# Reshaping a nanobody against an ester cyclase

The target is an ester cyclase from Deinococcus malanensis: MTGTLEQTQSMATREFMGRYAQALQGPKTPERLNELIADDTLLRHIAEAEAALPGYTIDVEDLVIEGSKAVLRGRLCGVQRGEFHGVPPTGREVNVPIFVMYDVQNGRITRHWMMLDTLAMMQQLGVVSA

The starting nanobody, numbered sequentially along its chain: QVQLVESGGGLVQAGGSLRLACIASGRTDDNYFMAWFRQAPGKEREFVAAINRKGGLTYYGESVKGRFTISRDNAKNTVYLQMNRLKPEDTAVYFCAARTPPRGRILREEGYDFWGQGTQVTVSS

Co-folded model of the target and the binder:
């Protein structure tokens, strides 16, 4: 019984994460985001990233699912038009590896943990030379 | 080196269905995504759908979401596009594409390294 319940949770989480990955390719309006995200910190981080990188995408390349948890592996892609991670606007392209873990409950993200390749980003923005 | 061959195109009435297939050969173990794009006369190439190596992650263009389904059979190295409720606007040459390890841009043609020659789909009104 326990194994069947976890299989059902994993299938639901995978289905949700598929919809989320698709949403990350398009417009990030409050209406669309509130349907998917209950984590206020994540909503704030998305708003900050959108301000710095208007129209940015998270290109999800792989998902690892276990029960109600998901790990996304992908790339953050955009053009820097505002301050981002302490770097003044450069107009340069960002395309860096990103990993995010999520808790998913009741069809929405309730917690997240994010790591991105800051060194690669600084190199792309011209702050750190090769 | 990957070679891609599409099949299943043809003429169909509006509201009908077609199933496209793309058979991959050569060194396919590094293909993280396979995708379908389409190009109508005088238009830029448009993203249609993509699916990852494991088959559990799919993407769809907005104009086809809910009508088209991408799937794959890894035993046959084949990716399928089931196209339902076809419209005249779906008339185009459909191209299969594949990519090597990750570099983003999953919905954009520059994210793909290998391309088939295309198959014509014509939807009559």
């Amino acid at each position: 019984m326990t194994g069947t319940l976890e299989q059902t949770q994993s299938m639901a989480t995978r289905e949700f994460m598929g919809r989320y990955a698709q949403a990350l390719q398009g417009p990030k309006t409050p209406e669309r985001l509130n349907e998917l995200i209950a984590d206020d910190t994540l909503l704030r981080h998305i708003a900050e990233a959108e301000a710095a990188l208007p129209g940015y995408t998270i290109d999800v390349e792989d998902l690892v699912i276990e029960g109600s948890k998901a790990v996304l592996r992908g790339r953050l892609c955009g053009v820097q038009r505002g301050e981002f991670h302490g770097v003044p606007p450069t107009g340069r392209e960002v395309n860096v590896p990103i990993f995010v873990m999520y808790d998913v409950q009741n069809g929405r993200i309730t917690r997240h943990w994010m790591m991105l390749d800051t060194l690669a980003m600084m190199q792309q923005l011209g702050v750190v030379s090769a | 080196q990957v070679q891609l061959v599409e099949s299943g195109g043809g003429l169909v009435q509006a509201g009908g269905s077609l199933r496209l297939a793309c058979i991959a050969s050569g060194r396919t173990d590094d293909n993280y995504f396979m995708a379908w794009f389409r190009q109508a006369p005088g238009k830029e190439r448009e993203f249609v759908a993509a699916i990852n190596r494991k088959g559990g992650l799919t993407y769809y263009g907005e104009s086809v979401k809910g009508r088209f389904t991408i799937s794959r059979d890894n035993a046959k190295n084949t990716v399928y596009l089931q196209m339902n409720r076809l419209k005249p606007e779906d008339t185009a040459v459909y191209f299969c594409a594949a990519r090597t390890p990750p570099r983003g841009r999953i919905l954009r043609e520059e994210g793909y390294d290998f391309w088939g020659q295309g198959t014509q789909v014509t939807v009559s009104s």

All structures and outcomes here are computed, not measured.

## Candidate 1

The first swaps are p.Asn52Leu + p.Leu57Met, in the binder's CDR2. Asn52 only grazes target Glu61 and Asp62, while Leu57 rests against target Val60 and Glu61. The candidate scores far below the starting design, which remains the running best. It has no reliable pose, so contacts cannot explain why.

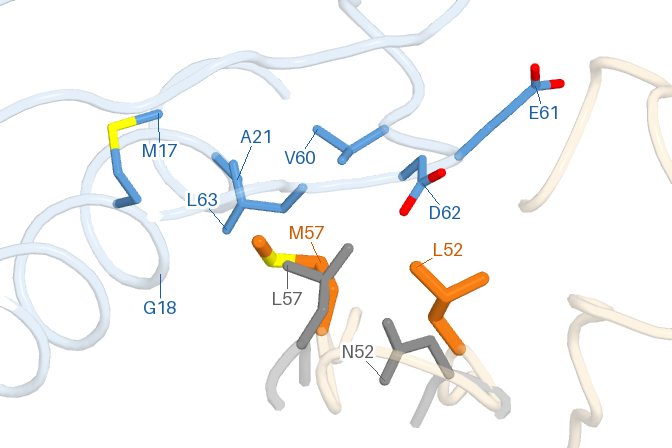
Swaps p.Asn52Leu + p.Leu57Met near target Val60, Glu61 and Asp62, with old side chains gray, new ones orange and target residues blue. Each close-up shows one of several predicted models, with close polar atoms joined by dashes; some don't hold up in repeat predictions, and the text doesn't count them.

## Candidate 2

In p.Gly56Asn + p.Leu57Met, the same methionine accompanies a swap at CDR2's Gly56, which brushes target Arg14. This design is predicted to bind better and becomes the running best.

The pose shifts. Asn56 hydrogen-bonds to target Asp62 and the Leu63 backbone, and through its own backbone to Arg14. Met57 nestles against target Ala21, Val60 and Leu63, and binder Asn52 gains a bond to the Val60 backbone. Polar anchoring and hydrophobic packing may both help.

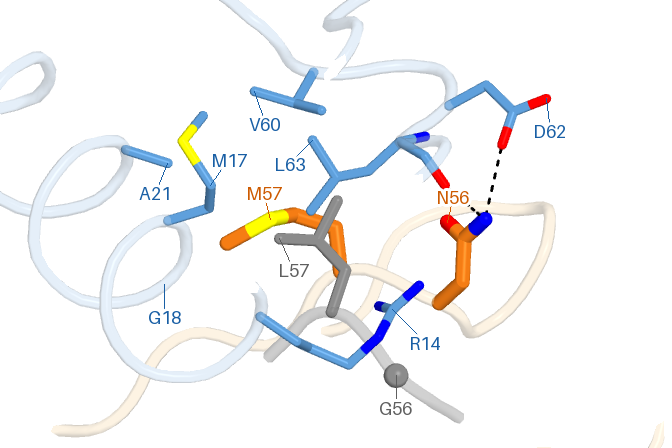
Swaps p.Gly56Asn + p.Leu57Met with target Arg14, Ala21, Val60, Asp62 and Leu63.

## Candidate 3

Next comes p.Tyr32Asn + p.Phe33Trp + p.Ile106Asn. In CDR1, Tyr32 bonds to the target's Asp59 backbone and packs against Asp59 and Glu61, while Phe33 hardly reaches Asp59 and Val60. CDR3's Ile106 lies against target Gln25 and Asp59, its backbone bonded to Gln25. Scoring above the running best, the trio is carried forward.

Asn32 has no lasting contact, but Trp33 packs against target Val60 and bonds to its backbone and to Asp59. Asn106 keeps the Gln25 contacts and also bonds to Asp59. Hydrogen-bond donors plausibly suit this acidic spot.

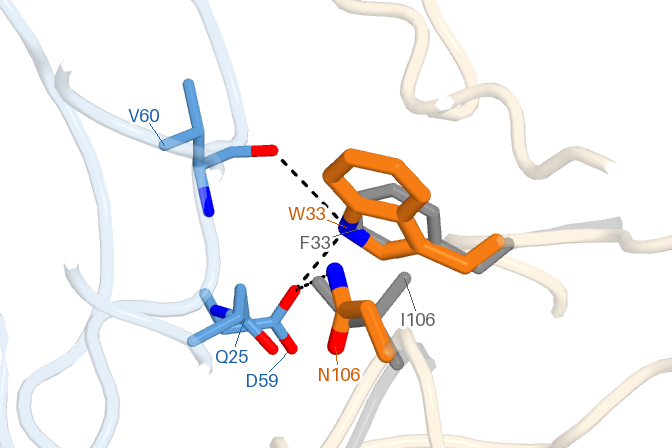
Swaps p.Phe33Trp + p.Ile106Asn with target Gln25, Asp59 and Val60.

## Candidate 4

The swaps p.Trp33Tyr + p.Asn52Leu + p.Asn106Leu replace three hydrogen-bond partners of target Asp59 and Val60. Predicted binding is worse, and the running best stands.

Tyr33 keeps the Val60 contacts, but neither it nor Leu106 bonds to Asp59. Leu52 trades its bond for packing against target Glu61. Leucine's side chain cannot hydrogen-bond, which probably contributes.

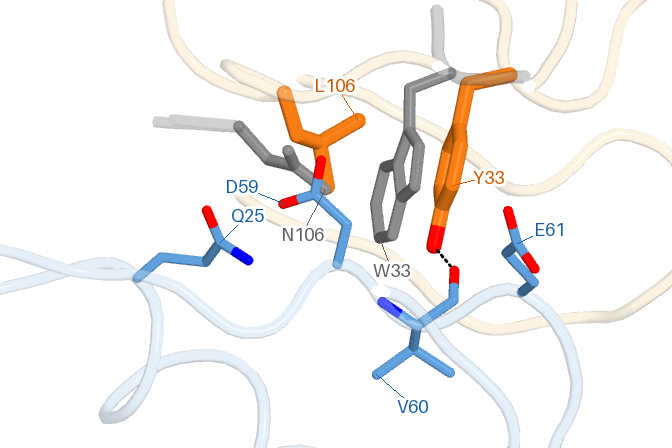
Swaps p.Trp33Tyr + p.Asn106Leu with target Gln25, Asp59, Val60 and Glu61.

## Candidate 5

With p.Tyr59Leu + p.Arg99Asp, CDR2 gives up a ring lying on the target helix at Ala21, Gln22 and Gln25, and CDR3 an arginine salt-bridged to target Asp59. The result falls far below the running best.

Leu59 reaches only Gln22, and Asp99 puts a negative charge beside Asp59. Reduced packing and repulsion are both likely costs.

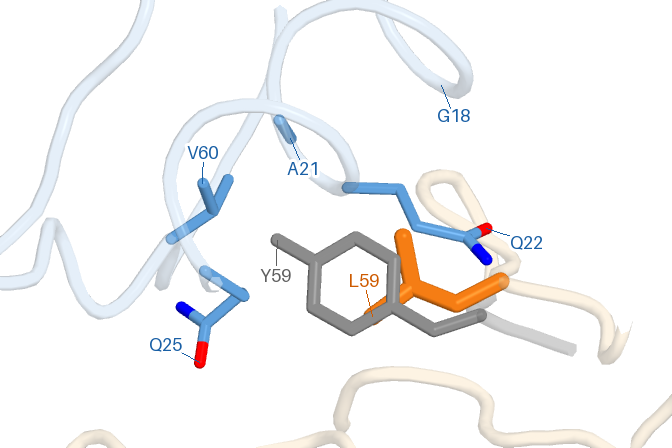
Swap p.Tyr59Leu with target Ala21, Gln22 and Gln25.

## Candidate 6

Here p.Asn52Leu + p.Asn106Leu replaces the asparagines bonded to the target's Val60 backbone and Asp59, leaving binder Trp33 in place. The candidate is predicted to bind far worse and has no dependable pose. Keeping tryptophan does not rescue these leucines.

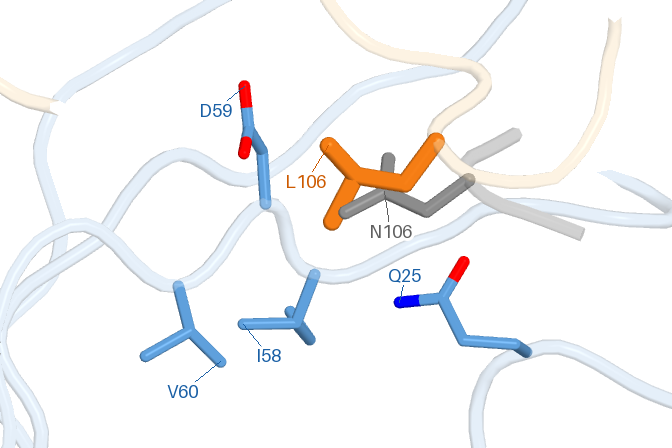
Swap p.Asn106Leu near target Gln25, Asp59 and Val60.

## Candidate 7

Both swaps in p.Arg99His + p.Gly104Ala lie in CDR3. Arg99 pairs with target Asp59, and Gly104 skims target Thr57, Asp59 and Cys77. This pair scores below the running best.

Ala104 packs against Cys77 and makes backbone bonds to target Gln25 and Thr57. However, the mostly uncharged His99 makes no steady contact, and binder Trp33 loses Val60. These losses seem to outweigh the gains.

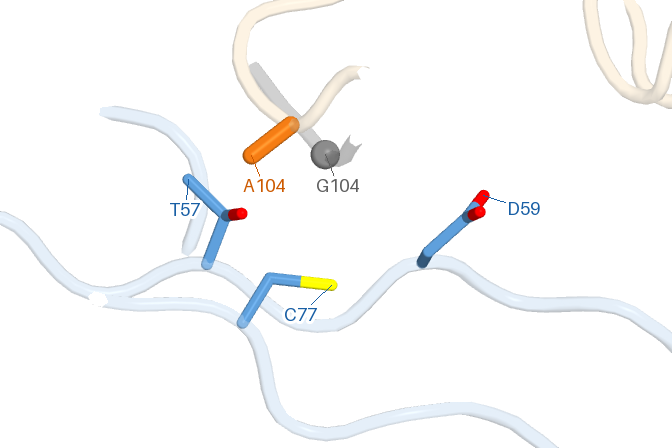
Swap p.Gly104Ala with target Thr57, Asp59 and Cys77.

## Candidate 8

In p.Asn52Glu + p.Arg105Leu, Asn52 starts out bonded to the target's Val60 backbone, while CDR3's Arg105 scarcely meets target Gln25 and Thr57. Predicted binding is far worse. No credible pose emerges, though glutamate might be repelled by target Glu61 and Asp62.

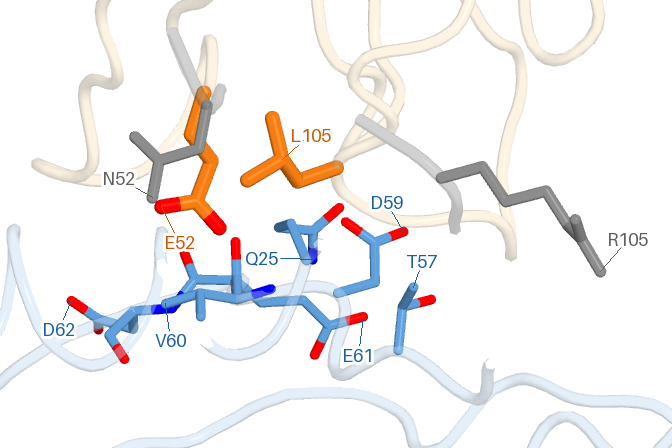
Swaps p.Asn52Glu + p.Arg105Leu, overlaid on the earlier pose, near target Gln25, Thr57 and Asp59 to Asp62.

## Candidate 9

The pair p.Tyr59Trp + p.Asn106Lys enlarges the ring on the target helix and lengthens a side chain touching target Gln25 and Asp59. It scores far below the running best. Crowding is conceivable, but without a trustworthy pose the cause stays open.

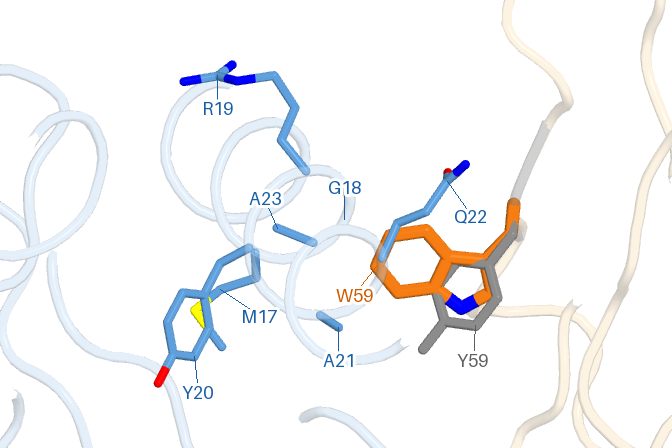
Swap p.Tyr59Trp, overlaid on the earlier pose, beside target Met17 to Ala23.

## Candidate 10

Two positive charges go in p.Lys54Pro + p.Arg105Ala. CDR2's Lys54 packs and forms a salt bridge with target Asp62, while Arg105 makes only glancing contact. The score is about level, and the running best is retained.

Pro54 packs against target Glu61 and Asp62, perhaps offsetting the lost bridge, and Ala105 stays peripheral. Neither charge appears essential.

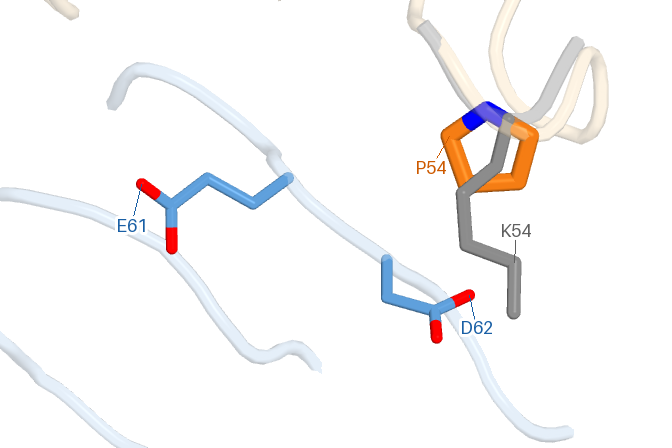
Swap p.Lys54Pro with target Glu61 and Asp62.

## Candidate 11

Within CDR2, p.Lys54Arg + p.Asn56Leu + p.Tyr59Gln alters two partners of target Asp62 and the ring on the helix. The design is predicted to bind far worse. Its pose is unresolved, although losing Asn56's side-chain bond and Tyr59's broad face could both matter.

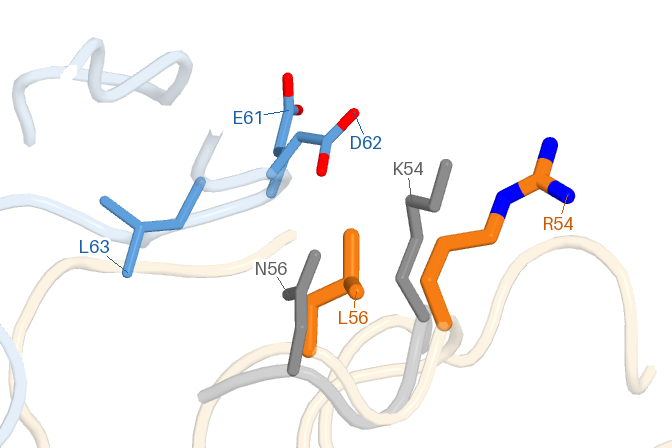
Swaps p.Lys54Arg + p.Asn56Leu, overlaid on the earlier pose, near target Glu61, Asp62 and Leu63.

## Candidate 12

In p.Thr58Val + p.Arg99Lys, CDR2's Thr58 just grazes target Gln22, and Arg99 holds the bridge to target Asp59. The candidate scores above the running best and replaces it.

Val58 remains marginal and Lys99 keeps the bridge. Binder Pro102 now packs against Asp59, and the backbone of binder Gly104 bonds to it. Lysine's smaller tip may let CDR3 settle closer, but valine could also contribute.

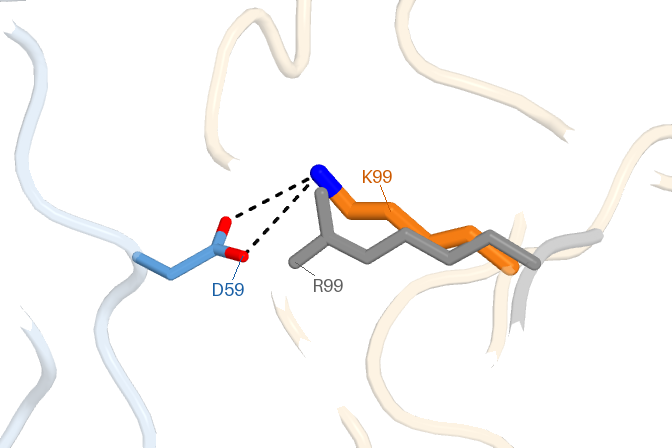
Swap p.Arg99Lys with target Asp59.

## Candidate 13

Now p.Lys99Arg + p.Gly104Thr changes two partners of target Asp59, one salt-bridged and one bonded through its backbone. This lands far below the running best.

Arg99 keeps the bridge, but Thr104 exchanges the bond for packing against target Cys77, and binder Pro102 loses target Asp59, Arg75 and Asn95. Since arginine served in earlier designs, a branched threonine disturbing the loop is the likelier cause.

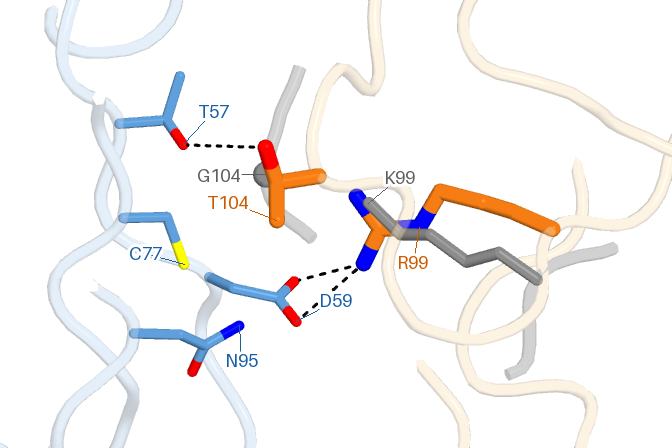
Swaps p.Lys99Arg + p.Gly104Thr with target Thr57, Asp59, Cys77 and Asn95.

## Candidate 14

The set p.Asn52Leu + p.Arg53Lys + p.Arg105Gly changes Asn52, bonded to the target's Val60 backbone, CDR2's Arg53, without steady contact, and Arg105, whose backbone now bonds to target Thr57. Predicted binding is far worse.

Leu52 packs against target Val60 and Glu61 without bonding, Lys53 stays unengaged, and Gly105 loses the Thr57 bond. Binder Lys54 and Asn56 lose their polar links to target Asp62, suggesting that CDR2 is unsettled.

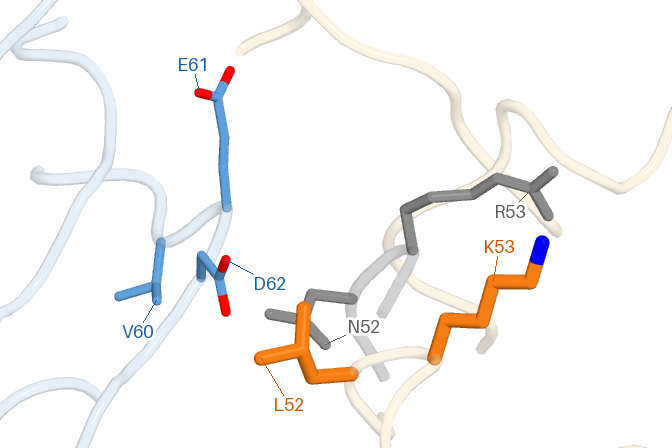
Swaps p.Asn52Leu + p.Arg53Lys with target Val60, Glu61 and Asp62.

## Candidate 15

With p.Asn52Leu + p.Lys99Arg + p.Pro101Thr, the partners of target Val60 and Asp59 change alongside CDR3's Pro101, which has no stable contact. The candidate scores below the running best.

Arg99 retains the bridge and Thr101 stays unengaged. Leu52 packs along target Val60 to Asp62, while binder Asn56 loses its bonds to Arg14 and Asp62. Extra packing apparently cannot replace the hydrogen bonds.

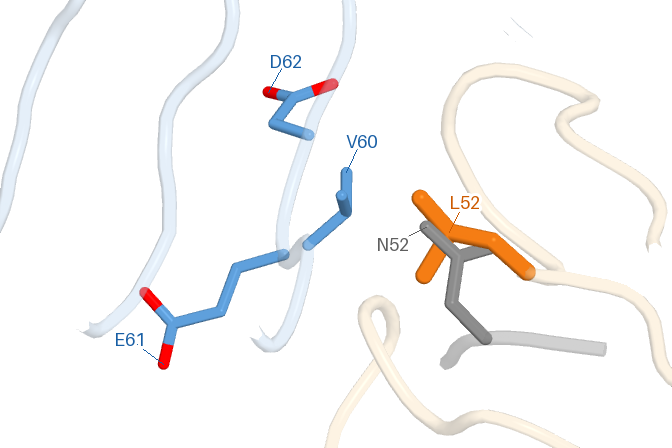
Swap p.Asn52Leu with target Val60, Glu61 and Asp62.

## Candidate 16

In CDR3, p.Arg103Pro + p.Arg105Ser + p.Leu107Pro replaces arginines whose backbones bond to target Asp59 and Thr57, and a leucine resting on target Gln22 and Gln25. It is predicted to bind far worse, with no convincing pose. Proline lacks a backbone NH and restricts bending, so two may distort the loop.

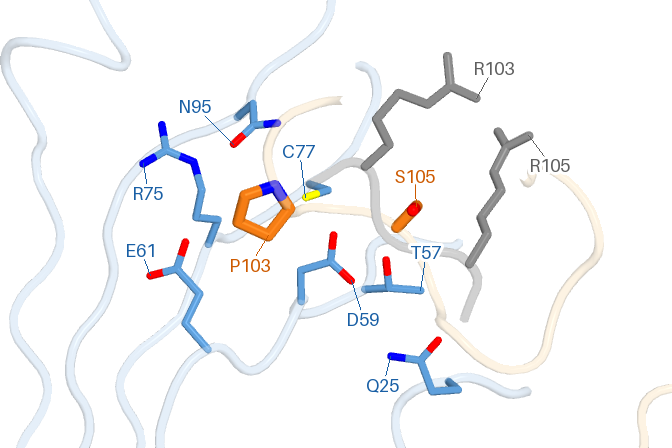
Swaps p.Arg103Pro + p.Arg105Ser, overlaid on the earlier pose, near target Thr57, Asp59, Arg75 and Asn95.

## The resulting design

Candidate 12 is the overall best, carrying p.Tyr32Asn + p.Phe33Trp + p.Gly56Asn + p.Leu57Met + p.Thr58Val + p.Arg99Lys + p.Ile106Asn. It is predicted to bind far better than the start, with moderate confidence in its interface.

Its sequence: QVQLVESGGGLVQAGGSLRLACIASGRTDDNNWMAWFRQAPGKEREFVAAINRKGNMVYYGESVKGRFTISRDNAKNTVYLQMNRLKPEDTAVYFCAAKTPPRGRNLREEGYDFWGQGTQVTVSS

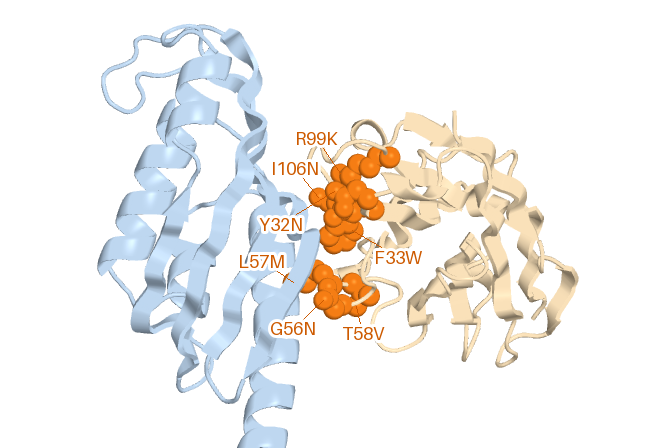
The whole final complex, target pale blue and binder pale orange, with side chains that differ from the start as orange spheres.

## What this target wants

The predictions favor hydrogen-bond donors and positive charge along the target's acidic strand. Target Asp59 is the hub, meeting binder Lys99, Asn32, Asn106 and the backbone at 103 and 104. Binder Trp33 and Asn52 bond to the target's Val60 backbone, and Asn56 to target Asp62. Packing comes from binder Met57 on target Ala21, Val60 and Leu63, and from Tyr59 and Leu107 on the helix. Binder positions 54 and 105 show some tolerance.

Because swaps always come together, individual effects remain inferences. The predictions disfavor leucine at binder position 52 most consistently. They also argue against acids facing the strand, losing the charge at 99, replacing Tyr59 or Asn106, enlarging Gly104, and adding prolines at 103 and 107.